Designing a minibinder against a NifU N-terminal domain protein

Our target was an Acidobacteriota protein containing a NifU N-terminal domain, from a family associated with iron-sulfur cluster assembly. The site was a face of beta strands with neighboring loops and a helix, where hydrophobic side chains lay beside charged ones.

The target sequence: MNQYSETFLDHYRRPRNLGDLVDSDAVAIVHNEICGDVLRVAIAVEPDTEAERRRIIAIRFKAYGCAATIAVASVISEMVVGTRVADIDRIDDDDVVAALDGLPAGRIHAVVLGRAALREAIAQLS

The starting 92-residue minibinder: SPSYSESVRRALKFVIRRLEEAFRELAEGELSPKAARMWRRHPAKIREIAGRIKQLLARVEALQKEPRVSRDKVTAITDEFFDLMEEYKALQ

The predicted pose of the binder on its target:
Amino acid sequence: MNQYSETFLDHYRRPRNLGDLVDSDAVAIVHNEICGDVLRVAIAVEPDTEAERRRIIAIRFKAYGCAATIAVASVISEMVVGTRVADIDRIDDDDVVAALDGLPAGRIHAVVLGRAALREAIAQLS
Amino acid sequence: SPSYSESVRRALKFVIRRLEEAFRELAEGELSPKAARMWRRHPAKIREIAGRIKQLLARVEALQKEPRVSRDKVTAITDEFFDLMEEYKALQ
């Protein structure tokens, strides 16, 4: 029984934006106490004195956890480059799941964790 | 929402727990077939990893005592944490 789409497997095997970000503007680290996942997200934003107008120009992540945490962080990282910080919450769980062409319900915690990391990083920009 | 320092401190407590769990598993030695196998196959590497765990724990605990949590220190500590845990996982 195949639980994961080919799109998911691509993001797991070839994660986008894995690694460090030199000269980041914010770094967040989050965890899921139940499953033991740890995710660190670093972002850089375009220079602008108004936080709401800033766009994310770079993002990098590192993770310790299941395949879903890696695949989700990868796809979120692609979805948010070029997006305004103020518009991040317009990307919901269903959007992330759709971008992966599906995700088992038991793996939704990875989406929650990935979005939490992003929100925590953004909170540091103000 | 919690401040950056509060948020990071919460996550670092989890990092500490993960490191302590790994160290305890290695310290079990002959009492755990998995630990015994790892020590038998990779004695120098396991010794290196155990030492790095102890050093990293001290660094994280020191950072937890600082009045403000610097982004550079969080990045450096978590880089070592991710490297360590990946290397440890590869030996299992």
């Amino acid at each position: 029984m195949n639980q994961y789409s080919e799109t998911f497997l691509d993001h797991y095997r070839r994660p986008r934006n894995l690694g460090d970000l030199v000269d980041s503007d914010a770094v967040a680290i989050v965890h899921n106490e139940i499953c033991g996942d740890v995710l660190r997200v670093a972002i850089a934003v375009e220079p602008d004195t108004e936080a709401e107008r800033r766009r994310i120009i770079a993002i990098r992540f590192k993770a310790y956890g299941c395949a879903a945490t890696i695949a989700v962080a990868s796809v979120i990282s692609e979805m948010v480059v070029g997006t305004r910080v103020a518009d991040i919450d317009r990307i919901d769980d269903d959007d992330v799941v759709a971008a992966l062409d599906g995700l088992p319900a038991g793996r939704i915690h990875a989406v929650v964790l990935g979005r939490a990391a992003l929100r925590e990083a953004i909170a540091q920009l103000s | 929402s919690p401040s950056y320092s509060e948020s990071v401190r919460r996550a670092l407590k989890f990092v500490i727990r993960r490191l302590e769990e790994a160290f305890r598993e290695l310290a079990e030695g002959e009492l755990s077939p998995k630990a015994a196998r790892m020590w038998r196959r990779h004695p120098a590497k396991i010794r290196e990893i155990a030492g790095r765990i102890k050093q990293l724990l001290a660094r994280v605990e020191a950072l937890q005592k600082e009045p403000r949590v610097s982004r550079d220190k969080v990045t450096a500590i978590t880089d070592e944490f991710f490297d360590l845990m990946e290397e440890y996982k590869a030996l299992q």

The binder met the target through helices 1 and 4. On helix 1, A11 and F14 lay against target I29 and H31, respectively. On helix 4, F82 rested among target V38, R40, K62, A63 and Y64.

Every structure and outcome here was a prediction, with no affinity measurement behind it. In each round, a script mutated the best design so far, which I will call the parent sequence.

1. We began with A11K in helix 1 and M85I in helix 4, a pair predicted to be neutral. K11 kept the contact with target I29 and added a salt bridge to target E120, while I85, like the methionine, lay against target Y64. The added charge pair brought no net gain, and the parent sequence stayed.

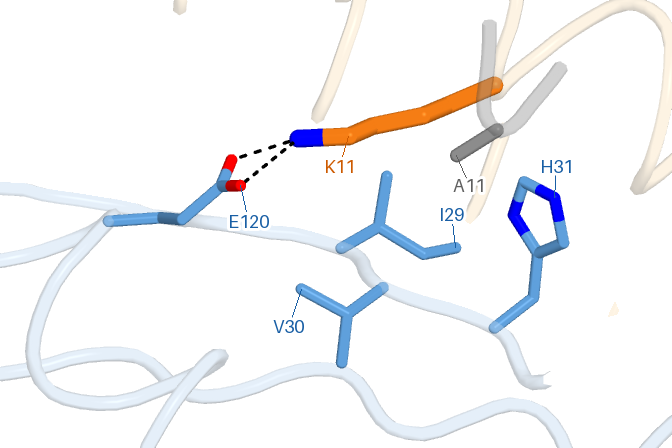
A11K near target I29, H31 and E120, with the old side chain gray, the new one orange and target residues blue. Only one of the repeated predictions is pictured each time, with dashes for its possible hydrogen bonds; the text goes by what most predictions agree on, which may be fewer bonds.

2. T78I, in helix 4, ranked far lower. Threonine had touched target I29 and hydrogen-bonded to target R40; with isoleucine, the binder could not be placed reliably. Both side chains are beta-branched, so the missing hydroxyl was a likely cause.

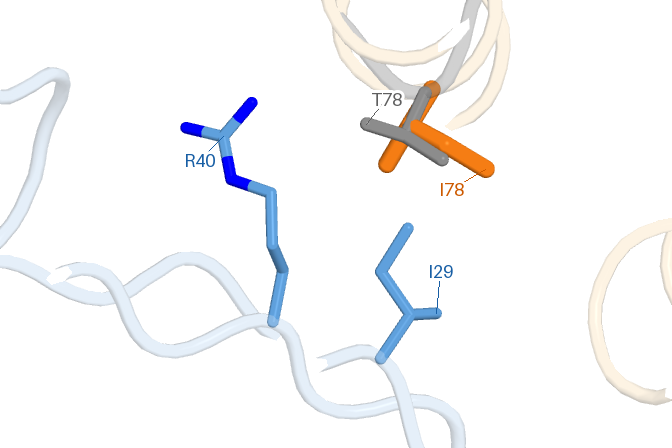
T78I beside target I29 and R40.

3. F14R and V15F in helix 1, with F81R and F82M in helix 4, came out far behind in the prediction. The original phenylalanines had all contacted target V38, while V15 grazed target I29. No dependable complex emerged. Putting charges on a hydrophobic patch probably hurt, though no single mutation could be blamed.

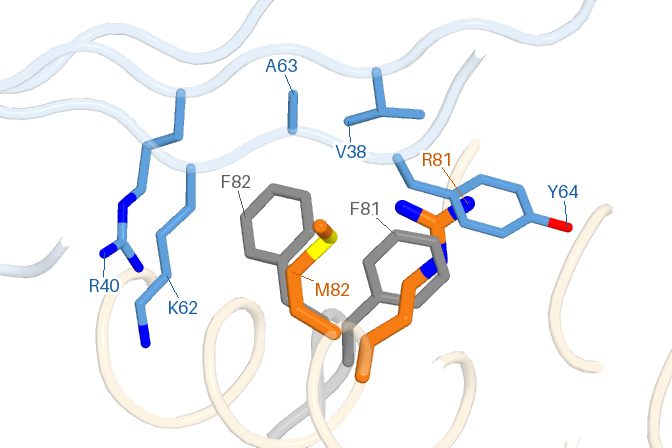
F82M and F81R, overlaid on the earlier pose, near target V38, R40 and Y64.

4. R10E and F14I, both in helix 1, underperformed in silico. Position 10 only brushed target H31 before and after, and I14 retained the contacts with target H31, G36 and V38. Binder R18 even gained hydrogen bonds to the target backbone, so the contacts did not explain the decline.

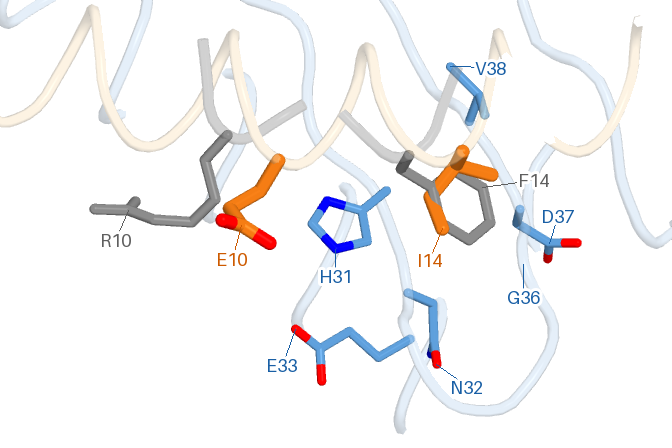
F14I and R10E near target H31, G36 and V38.

5. D79N, in helix 4, was predicted to be beneficial and entered the parent sequence. Aspartate had formed salt bridges with target R40 and K62, but sat close to the negative target D20. Asparagine hydrogen-bonded to all of them. The neutral amide plausibly removed a repulsion while preserving the polar network.

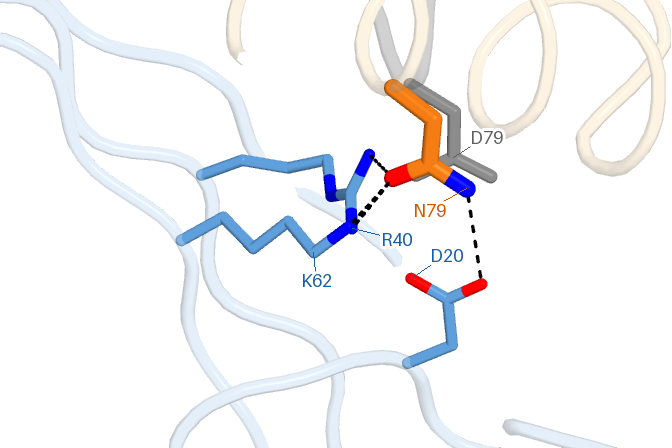
D79N among target D20, R40 and K62.

6. A11L, in helix 1, ranked lower. Leucine still touched target I29, but binder F81 lost target V38, and binder N79 no longer nestled against target K62. Since lysine had been tolerated here alongside M85I, the difficulty may have been branched bulk rather than length.

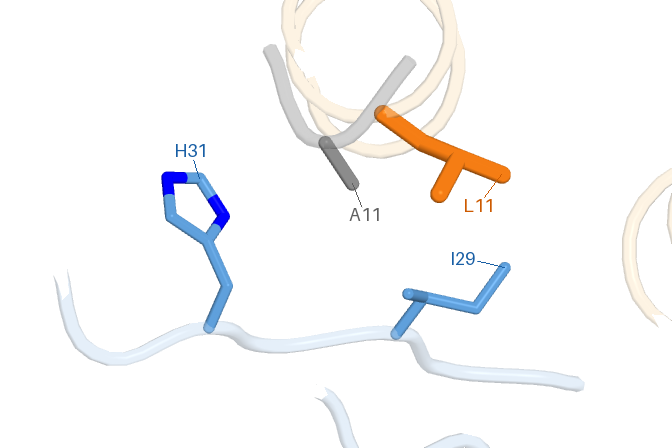
A11L beside target I29 and H31.

7. E86V, in helix 4, was predicted to be deleterious. Glutamate had rested against target Y64, which the shorter valine scarcely reached. That loss may have contributed, as may valine's weaker preference for helices.

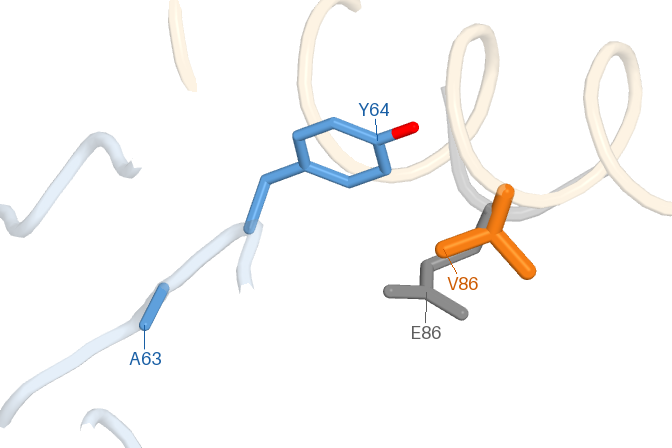
E86V near target A63 and Y64.

8. T78D, in helix 4, underperformed badly in silico. The threonine had hydrogen-bonded to target R40, and you might expect aspartate to pair well with that arginine, yet no trustworthy pose was found. Together with round 2, this suggested a preference for an uncharged hydroxyl.

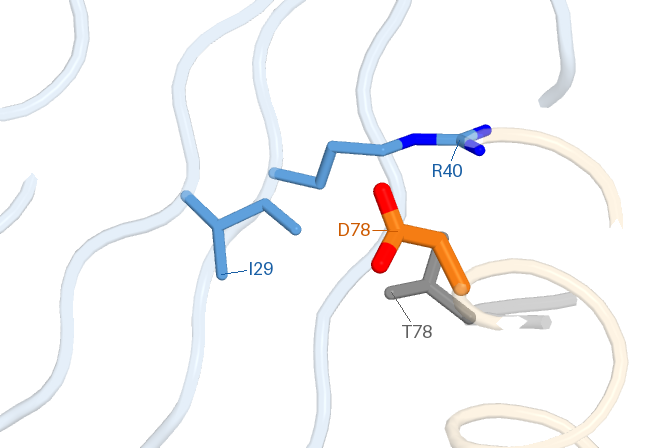
T78D beside target I29 and R40.

9. R17K and R18G, in helix 1, ranked far lower. R17 had formed a salt bridge with target E33, and R18 had hydrogen-bonded to the backbone of target G36. Neither replacement held a lasting contact, which probably loosened the hold on that loop. Glycine may also have destabilized the helix.

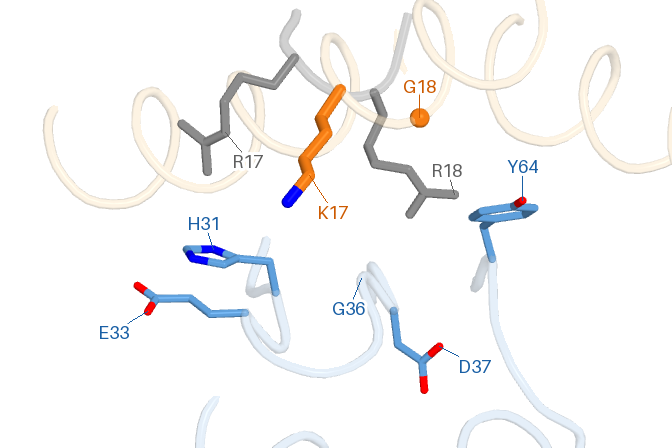
R18G and R17K near target E33, G36 and Y64.

10. R18L in helix 1 and T78I in helix 4 were predicted to be strongly deleterious together. L18 lay against target Y64 instead of bonding to target G36, and I78 touched target I29 and R40 without the hydrogen bond. Binder R71 also lost its bonds to the target backbone. Nonpolar contact apparently could not replace these polar links.

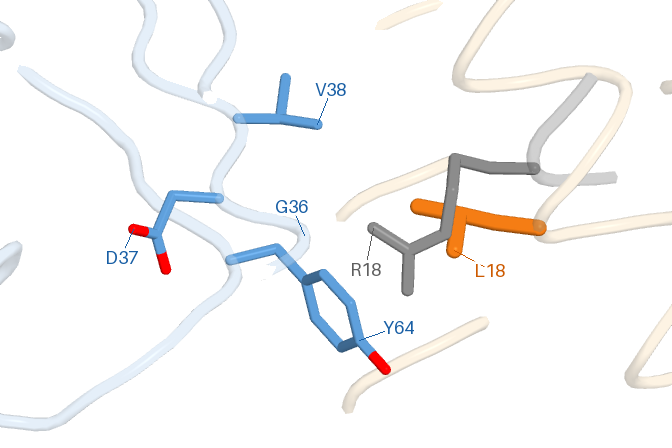
R18L near target G36, V38 and Y64.

11. R18G in helix 1, now with K89S in helix 4, came out far behind in the prediction. R18 had reached target G36 and K89 had lain along target Y64, but their short replacements kept no stable contact. New interactions, including a salt bridge from binder D83 to target K62, evidently did not compensate.

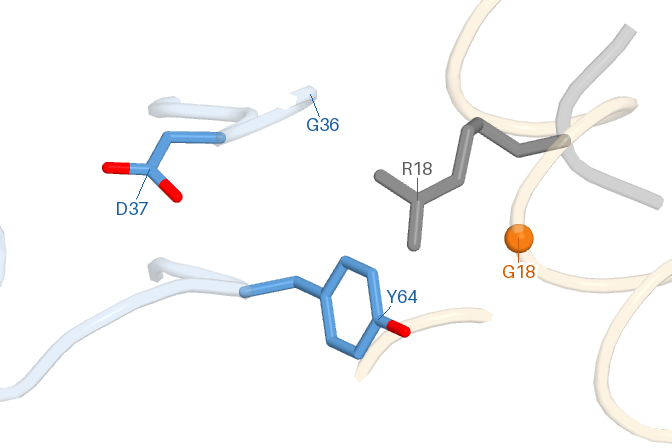
R18G near target G36, D37 and Y64.

12. A11E in helix 1 and T75S in helix 4 ranked much lower. E11 kept target I29, reached target V30 and hydrogen-bonded to target H31, while S75 preserved the bond from its backbone to target R40. However, binder R71, V74 and N79 each lost an interaction, so local gains may have come at the expense of helix 4's seating.

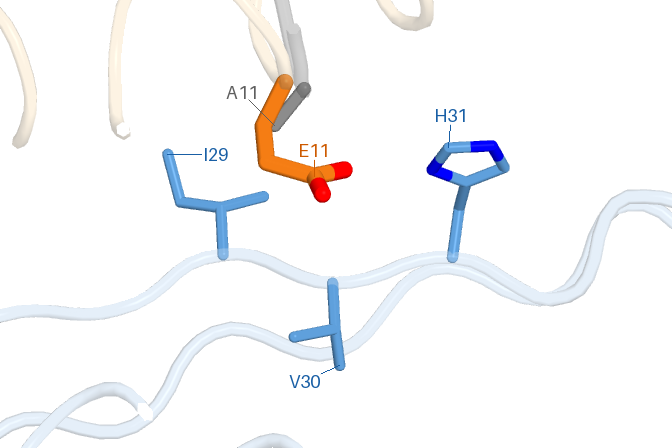
A11E beside target I29, V30 and H31.

13. K89F, in helix 4, underperformed in silico. Lysine had leaned on target Y64, whereas phenylalanine found no consistent partner, and binder R18 moved its hydrogen bond from target G36 to target Y64. A long, flexible chain seemed better able to reach that tyrosine than a rigid ring.

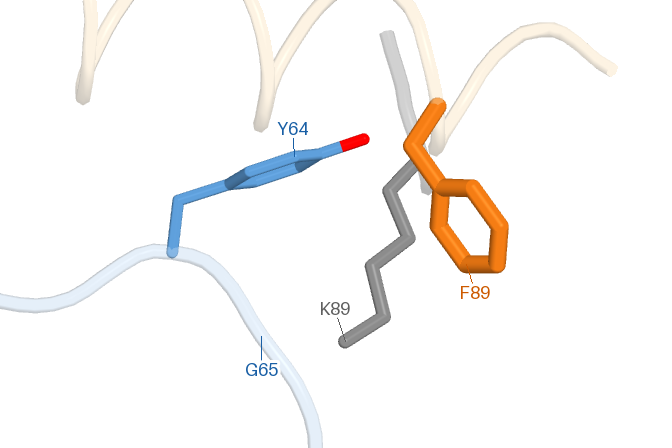
K89F near target Y64 and G65.

14. F14V and R18E, in helix 1, came out behind in the prediction. Valine retained target H31, G36 and V38 but lost target E33, and E18 bonded to target Y64 instead of target G36. Both mutations gave up contact with the same loop, a possible reason for the decline.

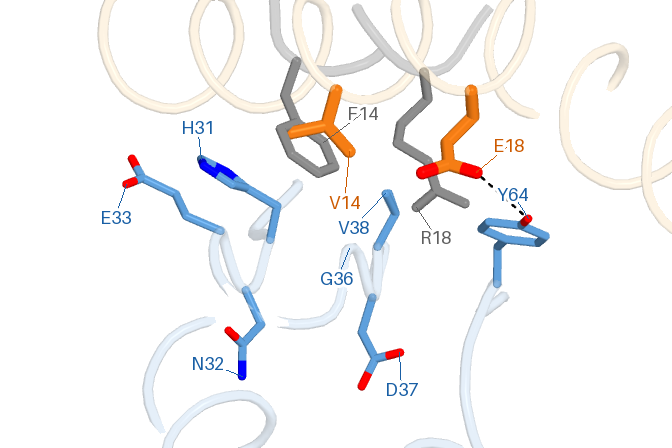
F14V and R18E near target H31, E33, G36 and Y64.

15. T75D, in helix 4, was predicted to be highly deleterious. T75 had bonded to target R40 through its backbone, which aspartate could in principle also do, but the binder's placement became uncertain. A new negative charge near target D20 was a plausible cause.

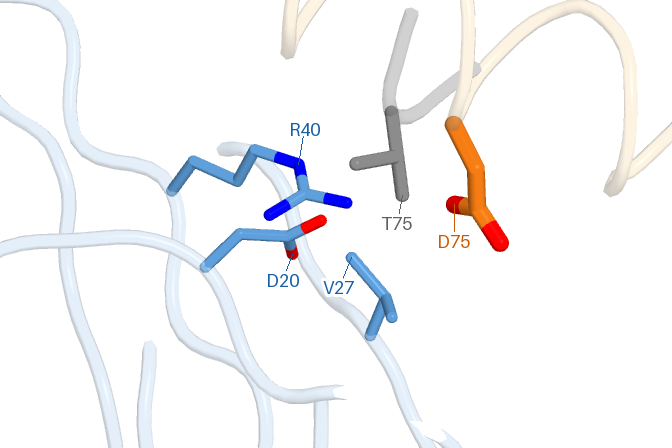
T75D near target D20, V27 and R40.

16. R10L in helix 1 and N79M in helix 4 ranked far lower. In the parent sequence, R10 formed a salt bridge with target E120, and N79 bonded to target D20, R40 and K62. The variant had no reliable docking position, perhaps because nonpolar side chains could not serve those charged partners.

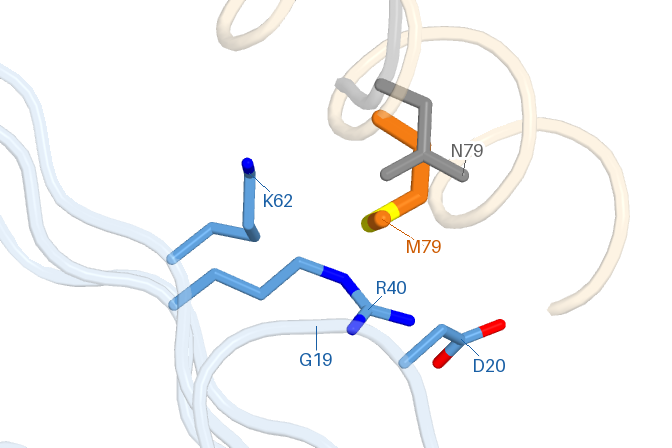
N79M among target D20, R40 and K62.

17. W39Y in helix 2, S70D in a loop, and T78S and E86R in helix 4 together outperformed the parent sequence in silico, and all were carried forward. Positions 39 and 70 had no persistent target contact before or after. S78 kept the hydrogen bond to target R40, consistent with the hydroxyl's importance, while R86 gave up target Y64. Binder R18 switched its bond from target G36 to Y64, as in round 13, so the contacts offered no clear explanation for the gain.

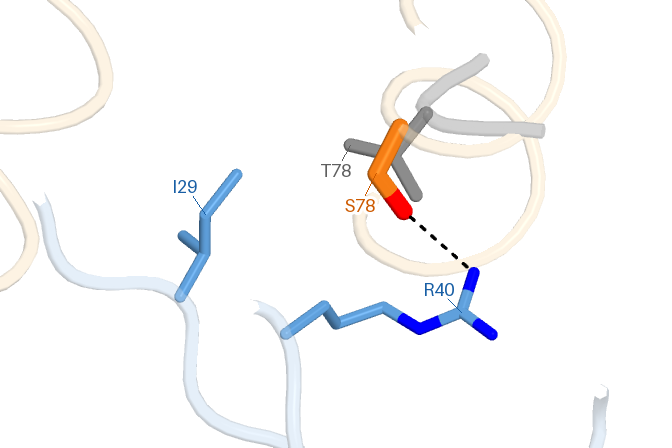
T78S beside target I29 and R40.

18. A11L, tried again in helix 1 of the new parent sequence, came out far behind in the prediction. Alanine now fitted against target I29, V30 and H31, and leucine left no credible bound arrangement. This snug spot probably had little room for a branched side chain.

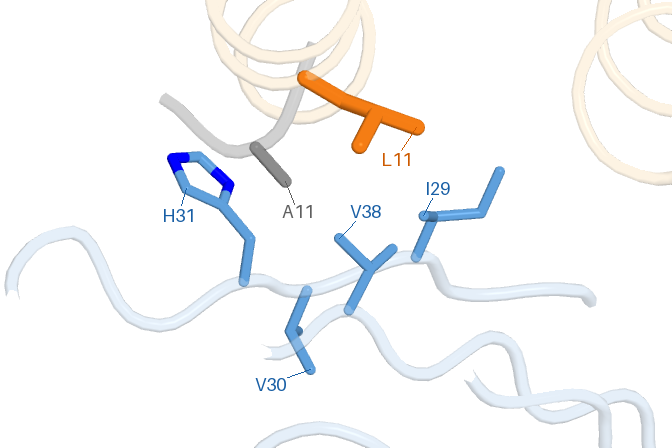
A11L near target I29, V30, H31 and V38.

19. E21R and E28R, in helix 1, ranked far higher, and both were kept. Neither position engaged the target consistently, before or after. Elsewhere, binder S1, P2 and Y4 gained contacts with target E120, Q124 and V27, respectively, while binder A11, F14 and R18 lost some. The charge reversals may have suited the target's acidic residues or adjusted the helix, but direct contacts did not explain the improvement.

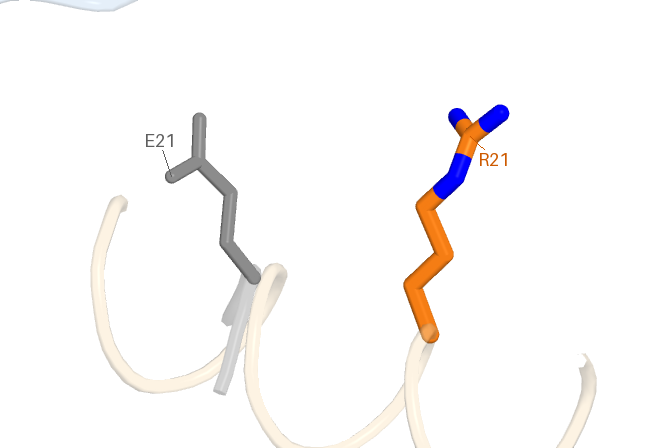
E21R, with the old binder overlaid on the new pose and no target residue close enough to draw.

The best design came from round 19 and carried E21R, E28R, W39Y, S70D, T78S, D79N and E86R. It ranked far higher than the start, and its interface was predicted with confidence.

The final sequence: SPSYSESVRRALKFVIRRLERAFRELARGELSPKAARMYRRHPAKIREIAGRIKQLLARVEALQKEPRVDRDKVTAISNEFFDLMREYKALQ

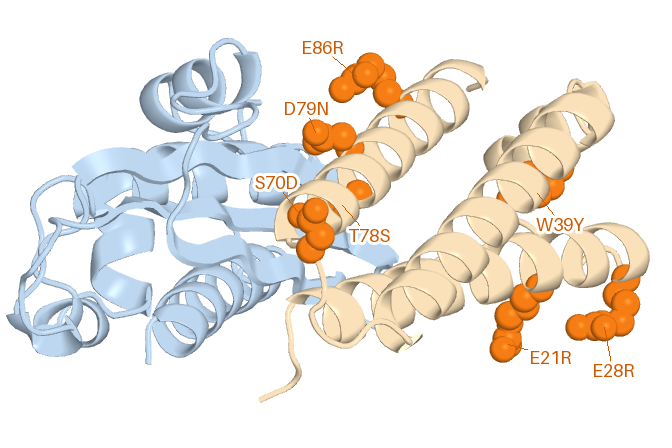
The final complex, with the target pale blue, the binder pale orange and side chains that differ from the start as orange spheres.

So what did this target want from a binder? The predictions favored aromatic side chains over its strands: binder F14 against target H31, F81 against target V38, and F82 spanning target I29, V38 and Y64. Beside them, they favored neutral polar groups: a small hydroxyl at binder position 78 for target R40, and an amide at 79 for the mixed charges of target D20, R40 and K62.

At the edges, they favored long, basic side chains, with binder R18 and R71 reaching the target backbone and K89 lying along target Y64. Alanine suited binder position 11, and arginines at 21 and 28 helped as a pair. The evidence for the phenylalanines and R18 came from combined mutations, and R71 was never varied.

The predictions argued against leucine at binder position 11, aspartate at 75 or 78, isoleucine at 78, valine at 86 and phenylalanine at 89, and more broadly against trading this interface's hydrogen bonds for hydrophobic bulk.